# Editing a minibinder against a Nitrososphaerota nucleotidase

Target nucleotidase: MNIPGPTKTFALDFDSVLADTMVIWVKEYNERHHTNITKNDIYAWDISKILPITPEEISKLFNYVWEYRWQEIPPCEPNQNRTIENIHESGFRISILTRRERPTVSYVARWLDHHDVFSDDLIFVYDAMPKSEYPFDFILDDSPINLIDVTAPKIGILFDQPWNKDFQWPLRIKSLQNAPGIVLGEDKKII

Starting binder: MSYSDELEIVEILLDELAEEVSDSSSRKTFEFNIGGLQIEVTVRPSDDGDDSSFRIVALRIRRR

Modelled complex:
Amino acid sequence: MNIPGPTKTFALDFDSVLADTMVIWVKEYNERHHTNITKNDIYAWDISKILPITPEEISKLFNYVWEYRWQEIPPCEPNQNRTIENIHESGFRISILTRRERPTVSYVARWLDHHDVFSDDLIFVYDAMPKSEYPFDFILDDSPINLIDVTAPKIGILFDQPWNKDFQWPLRIKSLQNAPGIVLGEDKKII
Amino acid sequence: MSYSDELEIVEILLDELAEEVSDSSSRKTFEFNIGGLQIEVTVRPSDDGDDSSFRIVALRIRRR
Repeated sequence: MNIPGPTKTFALDFDSVLADTMVIWVKEYNERHHTNITKNDIYAWDISKILPITPEEISKLFNYVWEYRWQEIPPCEPNQNRTIENIHESGFRISILTRRERPTVSYVARWLDHHDVFSDDLIFVYDAMPKSEYPFDFILDDSPINLIDVTAPKIGILFDQPWNKDFQWPLRIKSLQNAPGIVLGEDKKII
Repeated sequence: MSYSDELEIVEILLDELAEEVSDSSSRKTFEFNIGGLQIEVTVRPSDDGDDSSFRIVALRIRRR
């Protein structure tokens, strides 16, 4: 009889990994500014270098979208809950690790319930502490800033988005459906 | 059952806890159990010099 090893944790970001927040962000922007941009026009991390909008206005619009339009925000892809459940049933804890402002927190929970997305942990980070300092073995995130500090034995996986196309990273996936091949394959490589 | 109802209760408790917690020197984590959820709140002292004040820096919601 063997003793189970420590439970591994698969962490994933919320915005632009699970919830396709920028689809509705750009829609609200277009309505306010009488423009016709799309998510694909957001080709850099710093939106203020693409659009005539301040960082403060970017944040206010993000909060507005979550407070007033969260029900319109689609999942980034269909069947996310099936993929997450597959990883979980293989022995992982599922941790949603997201940085956001406190007033929008309840809308994340509502969105997850609406889309039937399972997690063992839902972690909201309000300070500047790097995500790399939180407990996980794998993290899936669309932000290069959240991945640059992730080093062995932790594994960072970049979720492909228009704003990170120029960032070089060894593990880039275009769909959550590709995550099991990475995390379960790594798990099956018993050393 | 949904996260939304339990999270609404958590937000009320966090607001009351933020007013009542001591002025300890660094990060503290407090635990609550509400319904099927275990909730951890991490706080740290405010930078504005009021030792009785603090701010919430993380919230962790876990299933039992």

All structures and effects described here are a model's predictions and have not been verified by experiment.

## V57A

What V57A did to predicted binding was strengthen it. In the binder's third strand, valine had formed a backbone hydrogen bond with target Y126 and rested against D127. Alanine kept both contacts and added a backbone bond to D127, perhaps because a smaller side chain let the chains approach more closely. Binder R44 also gained a salt bridge to target D127, although binder R60 came near the like-charged target R93. This variant became the incumbent.

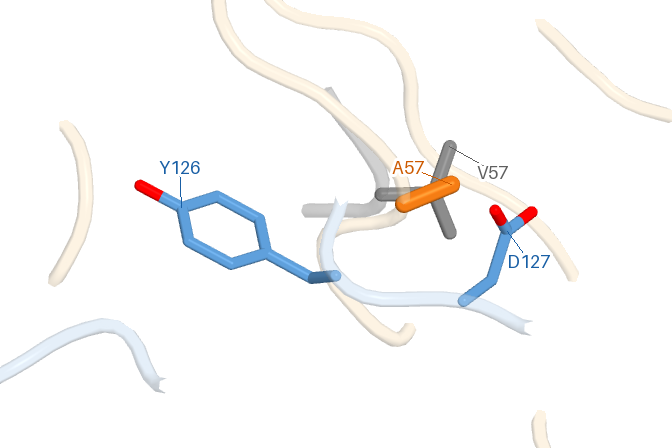
V57A beside target Y126 and D127, with the old side chain gray, the new one orange and target residues blue. These views use one predicted model apiece and draw its polar contacts as dashes; only those that persist from model to model count as bonds in the text.

## A57I

There was reason to expect that A57I made binding weaker. Isoleucine retained the backbone bond to target Y126 but lost the one to D127, and binder R27 lost its salt bridge to that aspartate. Like valine, isoleucine branches next to the backbone, and its bulk probably hindered a close approach. A57 stayed.

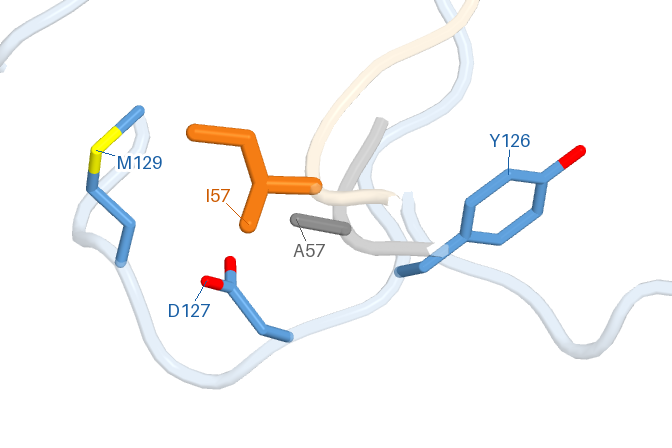
A57I with target Y126, D127 and M129.

## L7H+R63D

All told, the L7H+R63D variant was predicted to bind more weakly. In the first helix, binder L7 had touched target A109, whereas the more polar histidine lay against R102 and V105. In the third strand, binder D63 kept the backbone bond to target D120 but lacked arginine's contact with F118. Salt bridges from binder E8 and D15 to target R110 and R102, respectively, also disappeared. Neither edit could be blamed alone, and both were dropped.

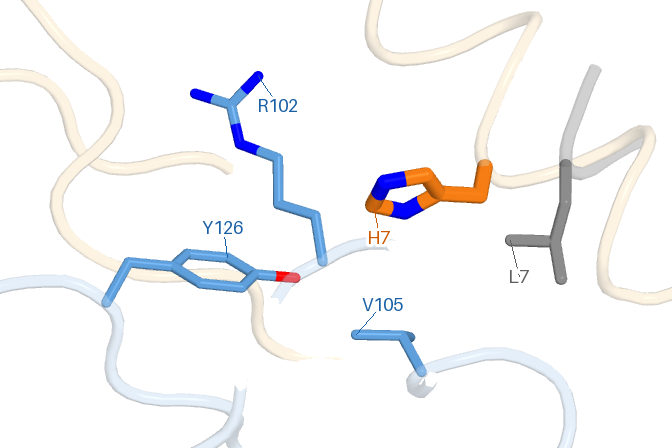
L7H near target R102, V105 and Y126, with the old binder overlaid on the new pose.

## A58S

The takeaway for A58S was that modelled binding held about steady. This third-strand alanine only grazed target F124, Y126 and Y134. Serine also brushed V125, but its hydroxyl gained no hydrogen bond to the target. A new bond from binder R63 to the backbone of target S119 brought no evident benefit, and the incumbent stood.

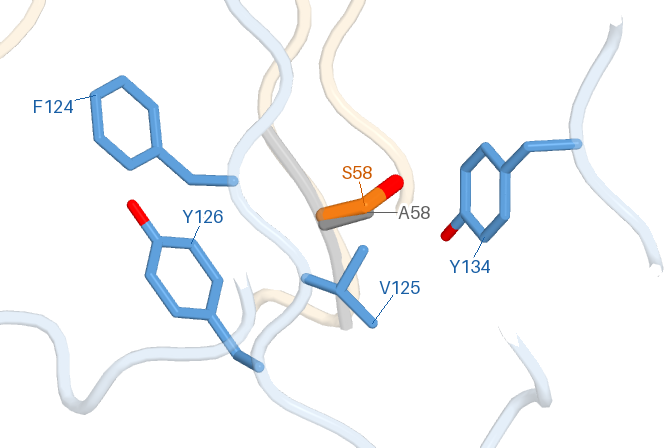
A58S with target F124, V125, Y126 and Y134.

## R27P

What R27P did to computed binding was leave it much as it was. The binder's loop arginine had formed a salt bridge with target D127, while proline made no lasting contact. That bridge therefore seemed dispensable. The edit was not kept.

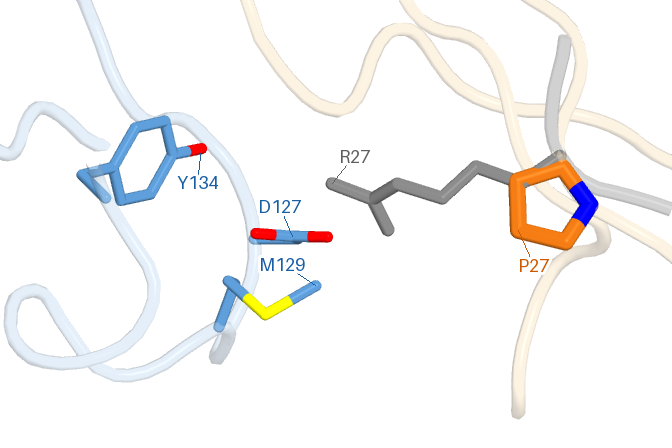
R27P near target D127, M129 and Y134.

## L59Y

There was reason to expect weaker binding from L59Y. Like leucine, tyrosine at this third-strand position bonded to the backbone of target F124 and lay against F124 and Y126. However, binder L7 lost contact with target A109. The larger, more polar ring may have disturbed nearby packing, and the incumbent kept L59.

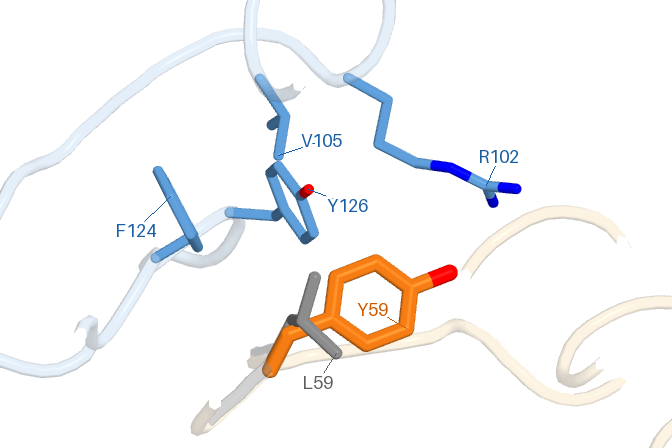
L59Y among target R102, V105, F124 and Y126.

## E8Y+R63H

All told, the E8Y+R63H variant was predicted to bind about as well as the incumbent. In the first helix, binder Y8 gave up glutamate's salt bridge to target R110 and found no stable partner. Binder H63 only skimmed target S119 and D120, losing arginine's contact with F118 and backbone bond to D120. Binder L7 meanwhile gained contact with target S106. The lost contacts appeared peripheral, though compensation was possible. Neither edit was retained.

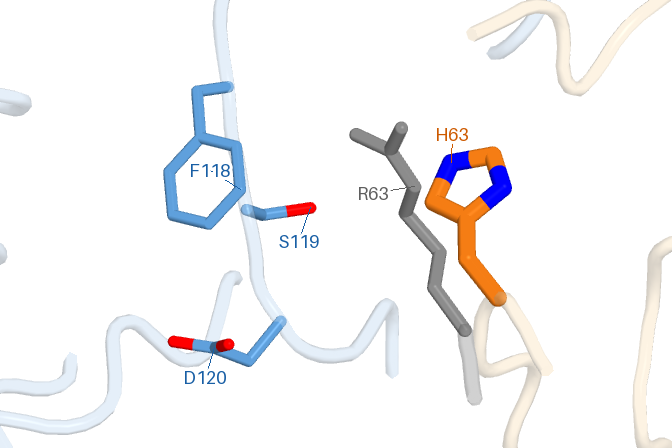
R63H beside target F118, S119 and D120.

## A57R

The takeaway for A57R was that predicted binding deteriorated. Arginine formed a salt bridge with target D127 and reached M129, but the backbone bond to D127 vanished, as did binder R27's bridge to it. Valine, isoleucine and arginine all lacked that backbone bond, suggesting that small size mattered more here than complementary charge. Alanine remained.

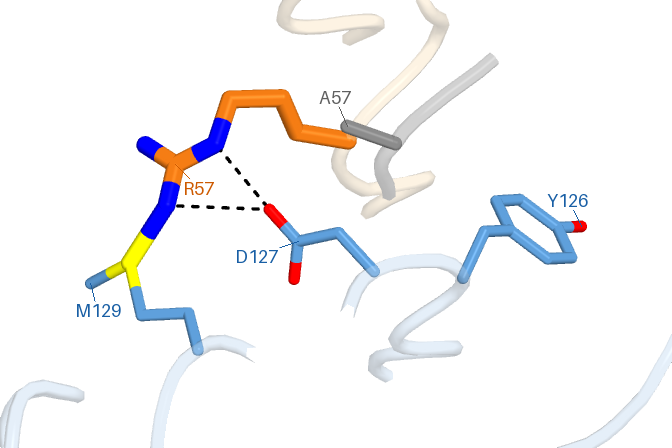
A57R with target Y126, D127 and M129.

## L59M+R60Y

What L59M+R60Y did to modelled binding was weaken it. Binder M59 preserved the contacts with target F124 but no longer lay against Y126. Next along the strand, binder Y60 touched target I123 and Y134, shedding both arginine's salt bridge to D121 and its proximity to R93. Either poorer packing or the missing bridge could have contributed. The incumbent was unchanged.

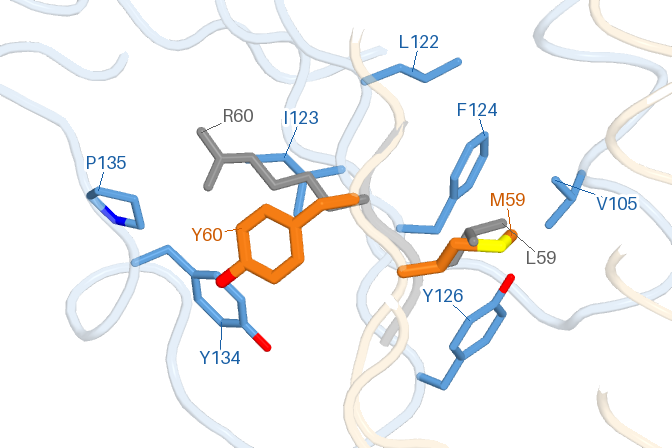
L59M+R60Y with target residues including I123, F124, Y126 and Y134.

## R44E

There was reason to expect that R44E made binding neither appreciably stronger nor weaker. In the binder's second strand, a salt bridge to target D127 gave way to two neighbouring negative charges. The contacts did not explain why this cost so little, although water can screen exposed charges. R44 stayed.

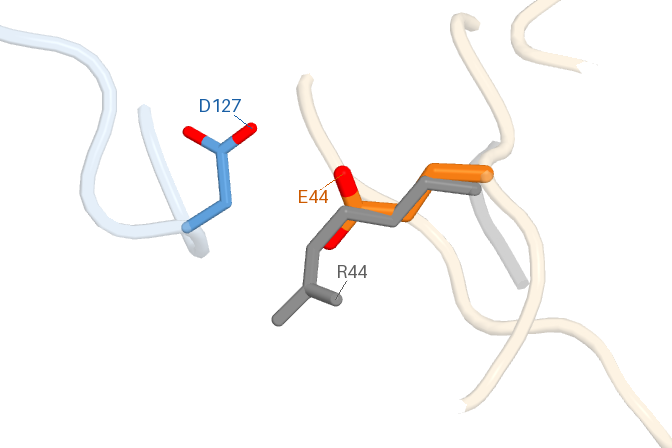
R44E beside target D127.

## E8M

All told, the E8M variant showed little difference in predicted binding. Methionine made no persistent target contact, so the bridge to target R110 was lost, again without an apparent penalty. Elsewhere, binder Y3 gained contact with target L112, and binder R44 lost its bridge to target D127. The edit was not carried forward.

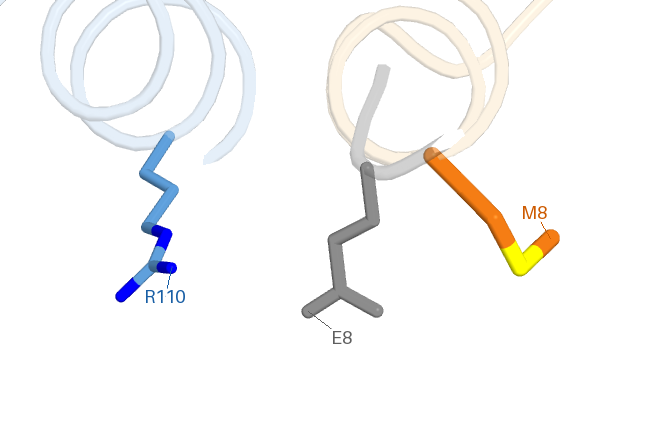
E8M near target R110.

## I61N

The takeaway for I61N was that computed binding deteriorated sharply. Binder I61, in the third strand, had paired its backbone with target L122. The variant could not be placed reliably on the target, so its contacts were unknown. Asparagine is polar and favors strands less than isoleucine, which may have undermined the pairing or the binder's fold. The incumbent stood.

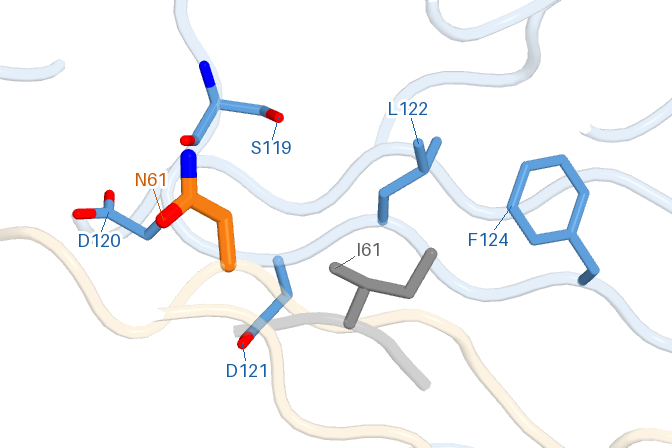
I61N overlaid on the earlier design's pose, with target S119, D120, D121, L122 and F124.

## L59I+R60E

What L59I+R60E did to predicted binding was leave it roughly as it was. Binder I59 preserved leucine's contacts with target F124 and Y126, as suited a similar hydrophobic side chain. Binder E60 still touched target I123, but lost both the attraction to D121 and the repulsion from R93, which may have offset each other. Binder R63 gained contacts with target S119 and D120, while binder E8 lost its bridge to target R110. Neither edit was adopted.

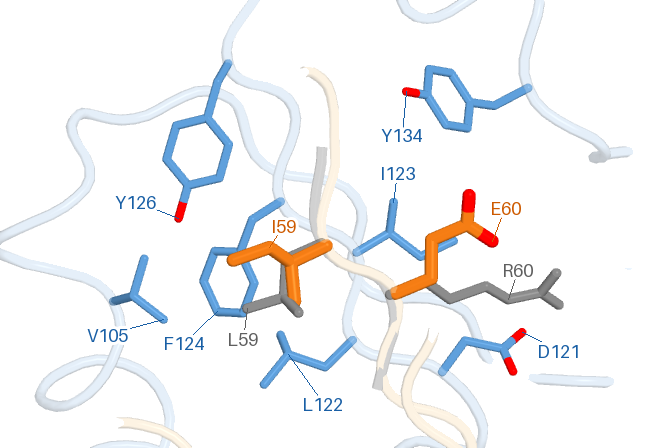
L59I+R60E with target residues including D121, I123, F124 and Y126.

## L59K

There was reason to expect that L59K made binding far weaker. Leucine had nestled against target F124 and Y126, whereas the lysine variant yielded no trustworthy bound arrangement. Burying a charge in this hydrophobic contact was probably costly. L59 remained.

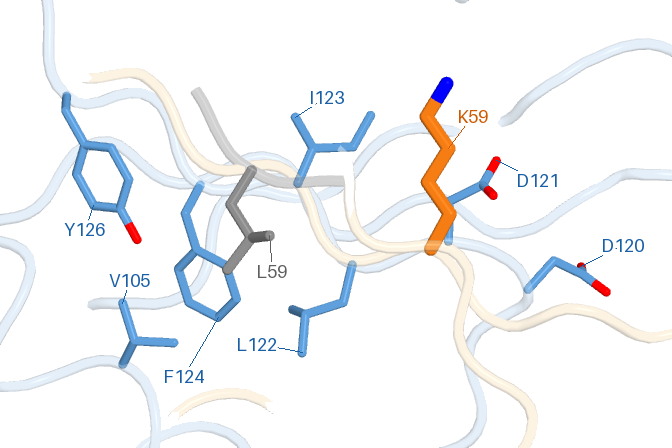
L59K overlaid on the earlier design's pose, with target residues including V105, F124 and Y126.

## Y3W+A18P

All told, the Y3W+A18P variant was predicted to bind far more strongly. In the first helix, binder W3 kept tyrosine's backbone hydrogen bond to target D113, bonded to S119, and spread against A109, L112, D120, D121 and L122. Binder loop position 18 had no stable target contact before or after. Binder R27 gained contacts with target M129 and Y134, while binder E8 and D15 lost their salt bridges.

Tryptophan's broad ring offered the most visible explanation, but proline might have helped by stiffening the loop, and no variant separated the two. Both edits entered the new incumbent.

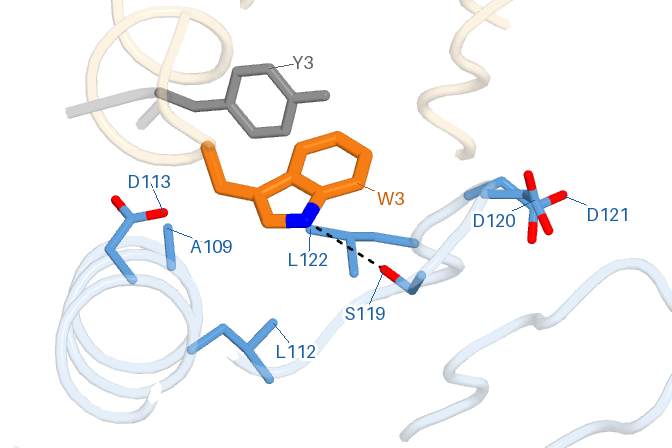
Y3W among target A109, L112, D113 and S119 through L122.

## L14F

The takeaway for L14F was that modelled binding deteriorated greatly. In the first helix, leucine had scarcely reached target R102, whereas phenylalanine pressed against it. Binder E11 lost its salt bridge to that arginine, and binder R27 its hydrogen bond to target Y134, although binder S2 gained one to target D113. The ring may have crowded R102 away from its partner. The edit was discarded.

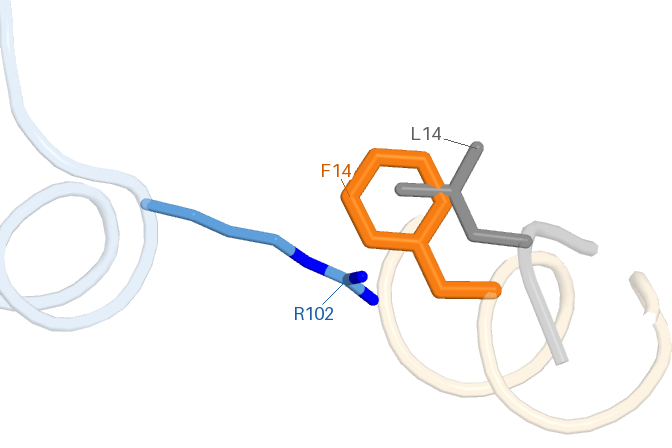
L14F beside target R102.

## The resulting design

The best design was V57A+Y3W+A18P, with a confidently modelled interface and far stronger predicted binding than the start.

Final binder: MSWSDELEIVEILLDELPEEVSDSSSRKTFEFNIGGLQIEVTVRPSDDGDDSSFRIAALRIRRR

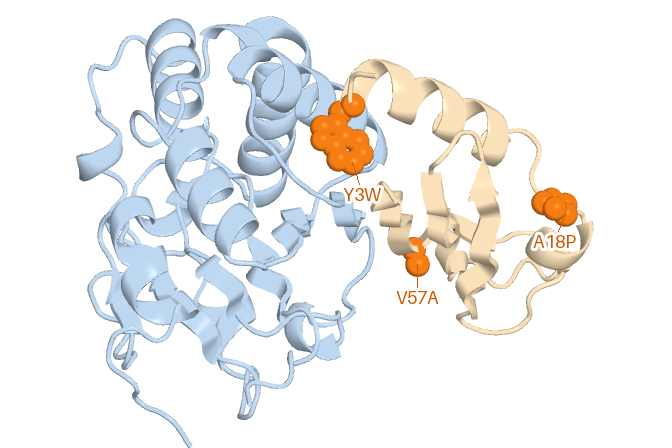
The final complex, with the target pale blue, the binder pale orange and side chains that differ from the start as orange spheres.

## What the target wanted from a binder

The predictions favored a binder strand pairing its backbone with target D120 through D127, using binder positions 57, 59, 61 and 63. Small alanine did best at 57. Position 59 suited leucine, or apparently isoleucine, against the target's aromatic residues, and 61 strongly preferred isoleucine to asparagine.

On the binder's first helix, the favored design placed W3 between the target's helix and strand, accompanied by P18 in the loop. It retained binder S4 bonded to target D113, hydrophobic binder L7 against target V105 and S106, and acidic binder E11 paired with target R102.

Salt bridges from binder positions 8, 27 and 44 seemed to matter little. The predictions argued against larger side chains at 57, tyrosine or especially lysine at 59, asparagine at 61 and phenylalanine at 14.